# Reading a nanobody interface on Imm1, side chain by side chain

One tryptophan stands apart at this site on Imm1, a bacterial immunity protein: it sits in a helix, while the rest of the site is built from strands and loops. The binder facing it is a 114-residue nanobody. All structures and binding effects here are computed, and none is measured.

Target sequence: MDRYQEIWVEGPNDQSLCALINGEVGWLMYLRHKGDTGFSSRNPDYVGAADAEIDYMLNNGQQDWYPASWALPLTLVNQALDYFRSTGTVPPFITWHDDSGD

Starting nanobody: QVQLVETGGGLVQPGGSLRLSCTASGFSFSHFSATWYRQAPGKQRELVAVIRFRSDGANYTDSVRGRFTISRDNTKNMVYLQMNSLKPEDTAVYYCNVGRFRSWGQGTQVTVSS

Folding the sequences together gives this model.
């Protein structure tokens, strides 16, 4: 089983949900359409160091690092993926950050 | 809408230098890693360089290591690629990308004459 995964799920109206997984945690990004700035997950229950980071490996070999406070337990990531697969709508139980901005 | 604009390409002789720039807008730029890719005619788009969102780490594909330098200015929403000791094999359209957005700019053509 690979430590790193990049999963994309497509919705019926051009929306998509991406999960980056590193072992027992993952990070989610929801796009309403192609070119969307989208939304990414945050973990409101995070209790670790403020500057801690988690890496992710994309399928094209790119390595990204993001704050550990953005990563969710894998079980919650899988629940979000399952919800989106069945509904095509944004998982309401995830804390989302609006990635649009200045 | 994620918007990415690449500039700085041109025609250069082997051994020359170019500096590419990427302007990113429409999103929280400073929260994402930034990447340069390139695509030569008839080939797949390939990774060239990546820089962490905090500007404190960079990785390069082997063929450009030591010749190219990626950098970013989060206050200006800019990503740069300094290309030195250019070779004909570096001829390609260069694209920047930020995060995992499913959007590409027009790219900027780099041509190294043989």
């Amino acid at each position: 089983m690979d430590r790193y995964q990049e999963i994309w799920v497509e919705g019926p109206n051009d929306q998509s949900l991406c999960a980056l997984i590193n072992g027992e945690v993952g990070w989610l990004m929801y796009l309403r359409h192609k070119g969307d700035t989208g939304f990414s997950s945050r973990n409101p229950d995070y209790v670790g160091a403020a500057d801690a980071e988690i890496d992710y490996m994309l399928n094209n070999g790119q390595q990204d690092w993001y704050p550990a406070s953005w990563a969710l337990p894998l079980t919650l990531v899988n629940q979000a993926l399952d919800y989106f697969r069945s509904t095509g709508t944004v998982p309401p139980f995830i804390t989302w950050h609006d990635d649009s901005g200045d | 809408q994620v918007q990415l604009v690449e500039t700085g390409g041109g025609l250069v002789q082997p051994g020359g230098s170019l500096r590419l720039s990427c302007t990113a807008s429409g999103f929280s730029f400073s929260h994402f890693s930034a990447t340069w890719y390139r695509q030569a005619p008839g080939k797949q788009r390939e990774l060239v360089a990546v820089i962490r969102f905090r500007s404190d780490g960079a990785n390069y594909t082997d063929s450009v290591r030591g010749r190219f330098t990626i950098s970013r200015d989060n206050t200006k929403n800019m990503v740069y690629l300094q290309m030195n000791s250019l070779k004909p094999e570096d001829t390609a359209v260069y694209y920047c990308n930020v995060g995992r957005f499913r959007s590409w700019g027009q790219g900027t053509q780099v041509t190294v004459s043989s």

Numbering runs sequentially along each chain, without an antibody scheme. Every substitution is made in the nanobody and compared with the working design, the best one so far.

## R52W

Q: What happens when tryptophan replaces Arg52 in CDR2?

A: Computed binding goes down. Arg52 forms a salt bridge with the target's Glu53 and rests against its Trp65. Tryptophan gives up the charge and adds bulk, but the model cannot place this design reliably, so the cause is uncertain. Arg52 stays for now.

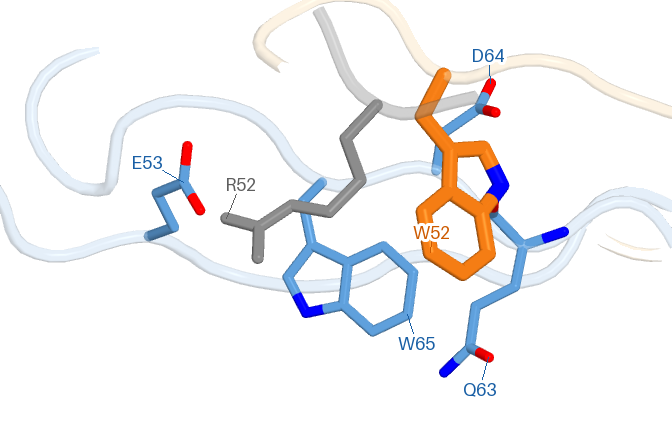
R52W near target Glu53 and Trp65, with the old side chain gray, the new one orange and target residues blue. Only one of the repeated predictions is pictured each time, with dashes for its possible hydrogen bonds; the description keeps to bonds found in a majority of the models.

## G99F

Q: How does phenylalanine fare in place of Gly99 in CDR3?

A: It brings a large predicted gain. Glycine only grazes the target's Gln62 and Tyr66, whereas the ring meets Glu6, Trp8, Cys18, Leu20, Met29 and Leu58. Covering this mostly nonpolar patch probably drives the gain, though the whole pose also shifts. The binder's His31 now reaches target Asp102, and its Val50 meets Gln62, while its Tyr37 loses a hydrogen bond to Gln62. G99F enters the working design.

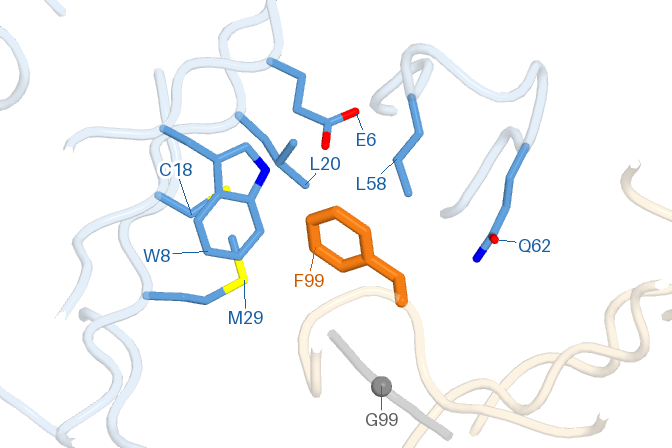
G99F among target Trp8, Leu20, Met29 and Leu58, with the old binder overlaid on the new pose.

## S33N

Q: What does asparagine do at Ser33 in CDR1?

A: Computed binding goes up. Serine hydrogen-bonds to the target's Asp64; asparagine instead bonds to Tyr66 and lies against it. The longer amide may suit the distance to this polar stretch of strand. The binder's Tyr37 also regains its bond to Gln62. S33N is carried forward.

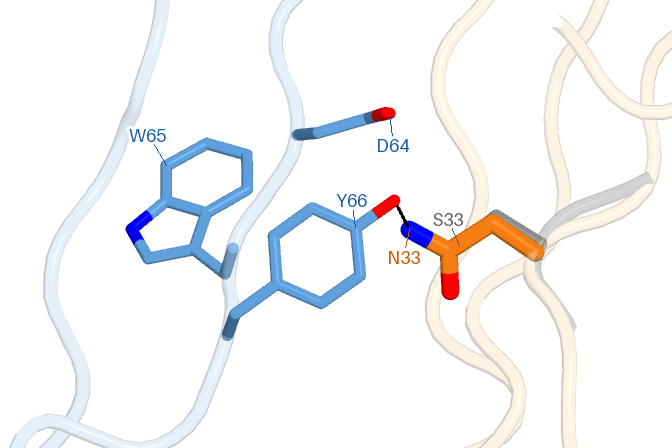
S33N beside target Asp64, Trp65 and Tyr66.

## R52Y

Q: What about tyrosine at Arg52?

A: The result is a predicted gain. The salt bridge to target Glu53 goes, but tyrosine keeps the contact with Trp65, leans on Gln63 and hydrogen-bonds to that residue's backbone. Tryptophan fared worse in the starting design, so the fit of this particular ring and its hydroxyl may matter more than aromatic character. R52Y joins the working design.

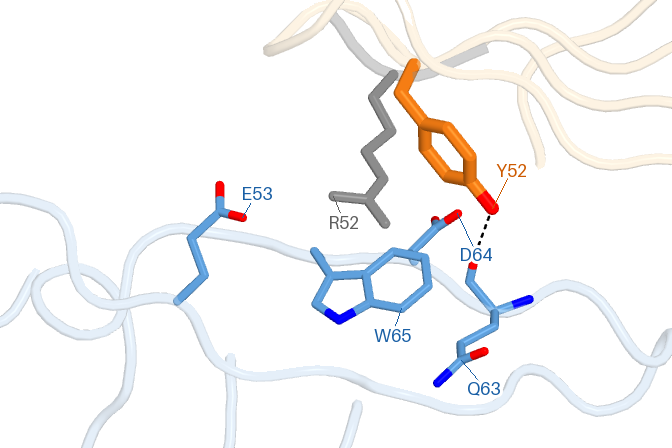
R52Y with target Glu53, Gln63 and Trp65.

## R102F

Q: How does the design respond to phenylalanine at Arg102 in CDR3?

A: With a predicted loss. Both side chains touch the target's Trp8 and Leu31, and the ring adds Lys34, but only arginine can form the salt bridge with Glu10. The neighboring Phe101 also loses its backbone bond to target Gly35. Extra packing apparently cannot replace these polar links, and Arg102 stays.

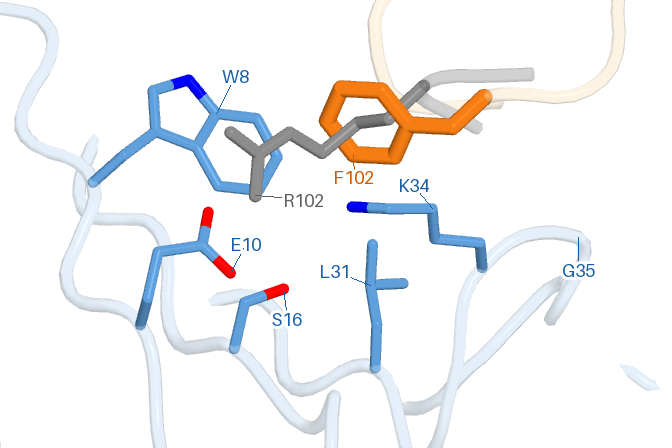
R102F near target Trp8, Glu10, Leu31 and Lys34.

## S103T

Q: What does threonine change at Ser103 in CDR3?

A: Computed binding is about the same. Serine skims the target's Gly35, and threonine, with its extra methyl group, sits more snugly against it. Elsewhere, the binder's Phe53 loses contact with Tyr66. The working design keeps serine.

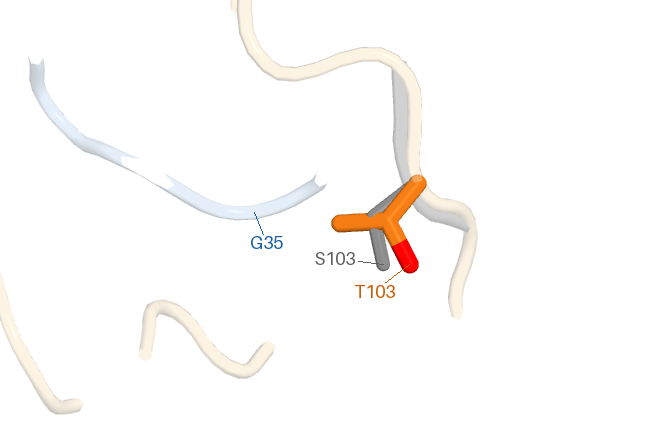
S103T next to target Gly35.

## F101L

Q: What follows when Phe101 in CDR3 becomes leucine?

A: Predicted binding holds steady. Leucine preserves the backbone hydrogen bond to target Gly35 and the contact with Thr37, and also presses on Gly35, although the binder's Val2 loses its own bond there. An aromatic ring seems optional against this loop. Phe101 is retained.

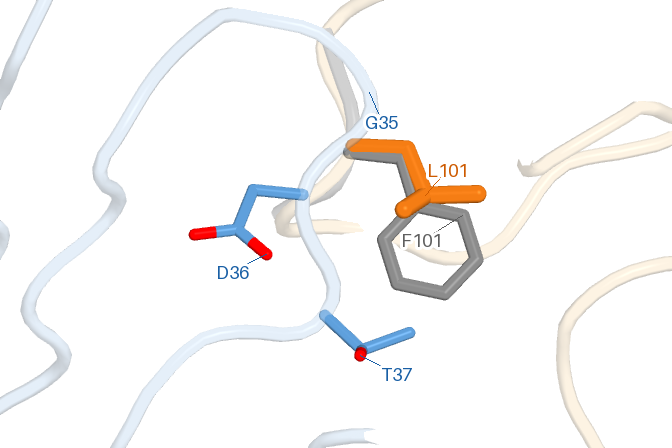
F101L along target Gly35, Asp36 and Thr37.

## F99I

Q: How does isoleucine compare with Phe99?

A: Computed binding goes down sharply. In the working design, phenylalanine spans the target's Leu20, Met29 and Leu58, while isoleucine reaches only Leu58. Both are hydrophobic, so the shorter, branched shape is the likely problem. Phe99 stays.

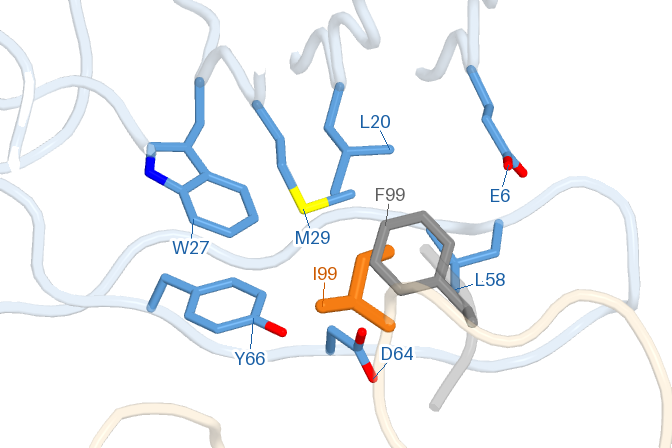
F99I with target Leu20, Met29 and Leu58.

## R100K

Q: What is the effect of lysine at Arg100 in CDR3?

A: There is essentially no predicted change. Lysine keeps the salt bridge to target Asp99, the hydrogen bond to the Thr37 backbone and the contact with Met29, while giving up packing against Trp8 and Asp99. A long, positive side chain appears sufficient. Arginine remains.

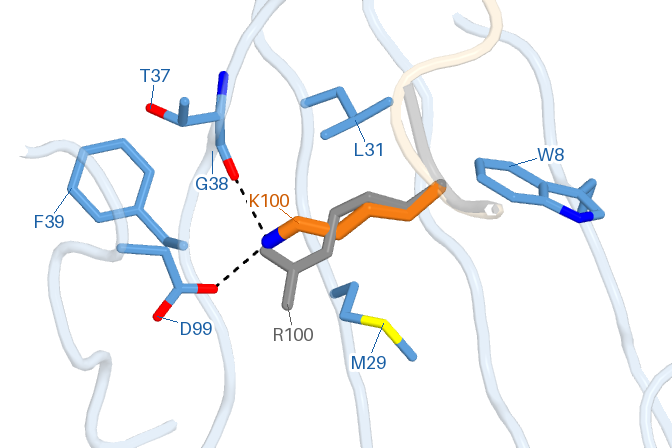
R100K among target Trp8, Met29, Thr37 and Asp99.

## F101S

Q: And if Phe101 becomes serine?

A: The predicted loss is large, and no dependable pose emerges. Phenylalanine lies against target Thr37 while its backbone bonds to Gly35. Since leucine is tolerated, this position may need nonpolar bulk to hold the two loops together. Phe101 stays.

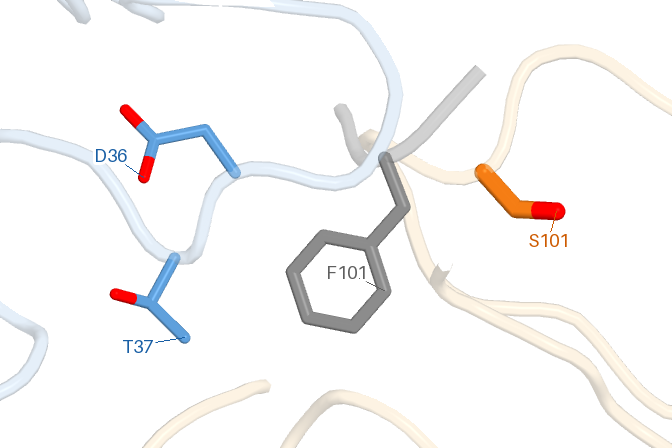
F101S beside target Asp36 and Thr37.

## H31S

Q: What does serine do in place of His31 in CDR1?

A: Computed binding hardly moves. Histidine touches Asp102, the target's last residue, and hydrogen-bonds to its backbone; serine only brushes it. That bond may be worth little, or Phe99's renewed contact with target Trp8 and Cys18 may offset its loss. Histidine is kept.

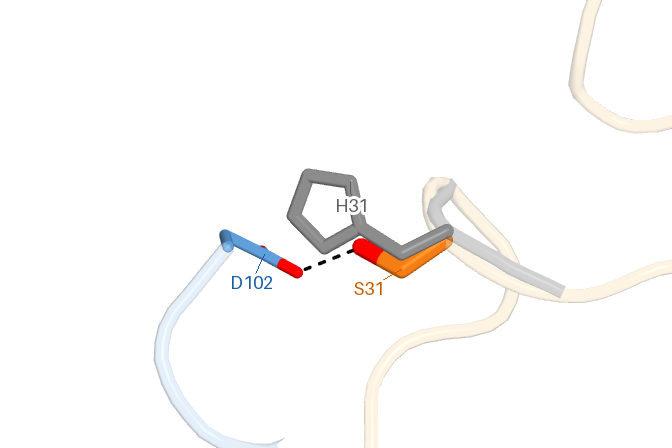
H31S near target Asp102.

## F99L

Q: How does leucine fare at Phe99?

A: It gives a predicted loss, though a smaller one than isoleucine. Leucine likewise holds target Leu58 but misses Leu20 and Met29, which again suggests that the ring's reach matters. The contacts do not explain why the two isomers differ. Phe99 remains.

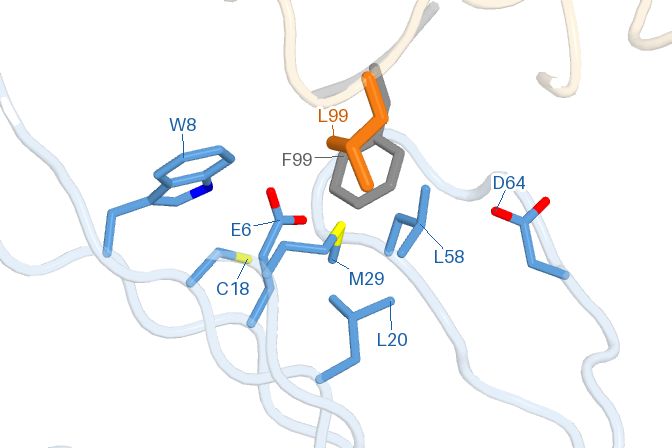
F99L with target Leu20, Met29 and Leu58.

## V50A

Q: What happens with alanine at Val50 in CDR2?

A: Computed binding goes down steeply. Both side chains touch the target's Gln62, so the contacts alone do not account for the drop. Valine's extra bulk may fill space at the interface or support neighboring binder residues. Val50 stays.

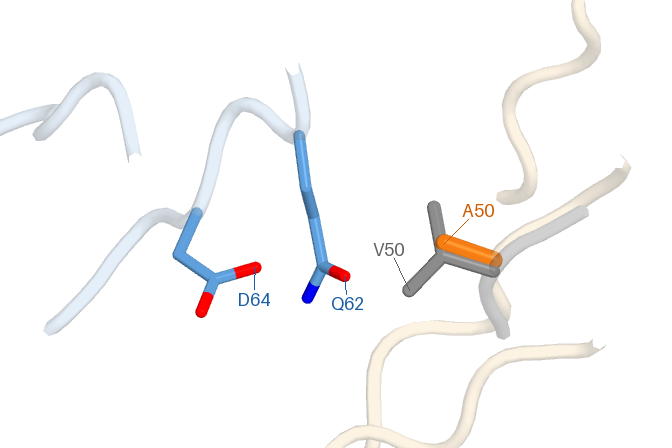
V50A beside target Gln62 and Asp64.

## R102T

Q: What about threonine at Arg102?

A: A large predicted loss follows, and the model settles on no trustworthy pose. Threonine lacks the charge to pair with target Glu10 and probably the length to cover Trp8 and Leu31. Phenylalanine keeps that packing and loses less, suggesting that both roles count. Arg102 is retained.

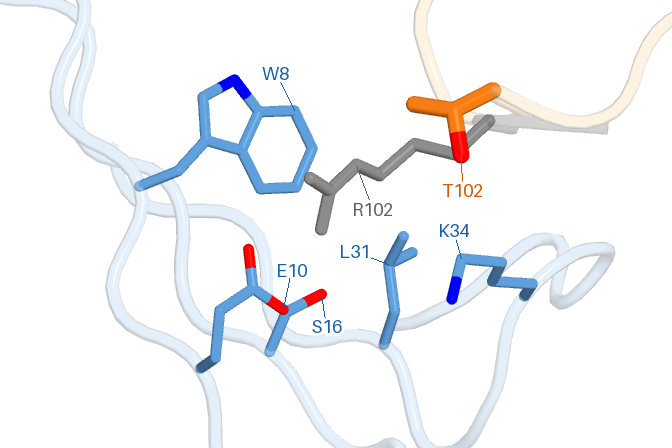
R102T overlaid on the working design's pose, near target Trp8, Glu10 and Leu31.

## F32M

Q: How does methionine compare with Phe32 in CDR1?

A: Computed binding goes down. The ring rests on the target's Thr37 and Asp99, which methionine scarcely reaches. Other links also lapse, including the binder's Val2 bond to Gly35 and Asn33 bond to Asp64, so the rigid ring may help position its surroundings. Phe32 stays.

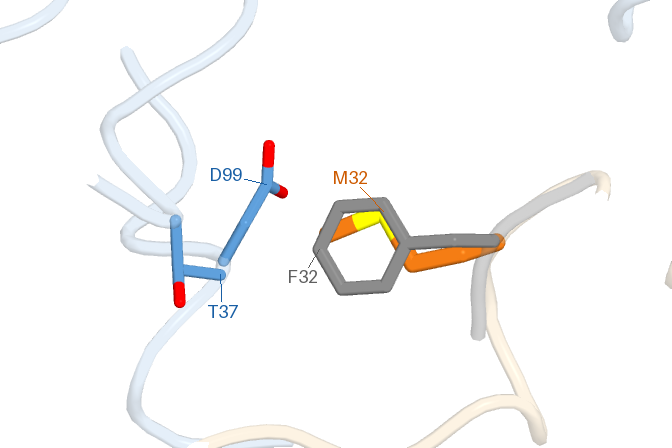
F32M with target Thr37 and Asp99.

## N33S

Q: What happens when Asn33 returns to serine?

A: This design shows a large predicted loss. With Tyr52 in place, asparagine hydrogen-bonds to both target Asp64 and Tyr66, while serine makes only glancing contact with them. The binder's Tyr52 also stops packing against Gln63, hinting that the two positions cooperate. Asn33 remains.

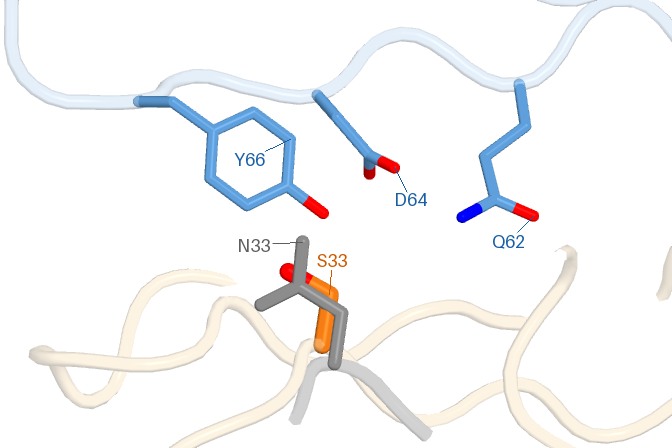
N33S near target Gln62, Asp64 and Tyr66.

## R54Y

Q: What does tyrosine do at Arg54 in CDR2?

A: Computed binding goes down. Tyrosine still touches the target's Glu53 and Pro67, but it cannot form arginine's salt bridge with Glu53. With Arg52 already replaced, this removes the remaining charge pairing there, a plausible cause of the loss. Arg54 stays.

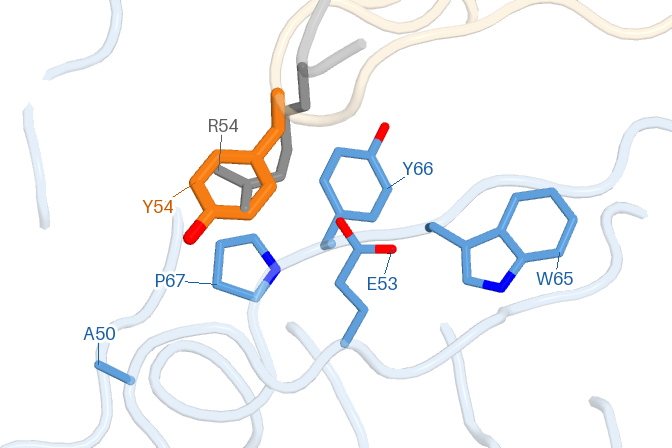
R54Y beside target Glu53 and Pro67.

## The resulting design

The best design is S33N+R52Y+G99F, with a large predicted gain over the start and a confidently modelled interface.

Final nanobody: QVQLVETGGGLVQPGGSLRLSCTASGFSFSHFNATWYRQAPGKQRELVAVIYFRSDGANYTDSVRGRFTISRDNTKNMVYLQMNSLKPEDTAVYYCNVFRFRSWGQGTQVTVSS

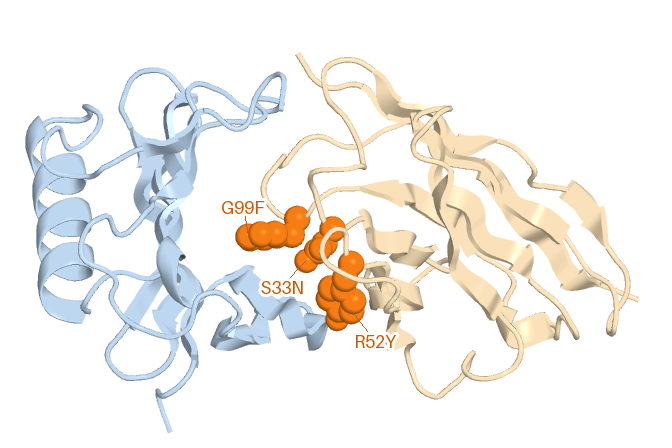
The whole final complex, with the target pale blue, the binder pale orange and the substituted side chains as orange spheres.

## What Imm1 wants from a binder

The predictions favor phenylalanine at binder position 99, spread across target Leu20, Met29 and Leu58. Along the target strand from Gln62 to Tyr66, they favor the binder's Val50 for packing, Tyr52 for packing and a backbone hydrogen bond, and Asn33 for bonds to Asp64 and Tyr66.

They also favor positive charges opposite the target's acidic residues: Arg54 at Glu53, Arg102 at Glu10, and arginine or lysine at binder position 100 facing Asp99. Target Thr37 is best served by Phe32 and by phenylalanine or leucine at position 101. Binder positions 31 and 103 tolerate the substitutions tried.

The changes to avoid, by these predictions, are smaller side chains at binder positions 33, 50 and 101, nonaromatic replacements at 32 and 99, tryptophan at 52, and loss of the charge at 54 or 102.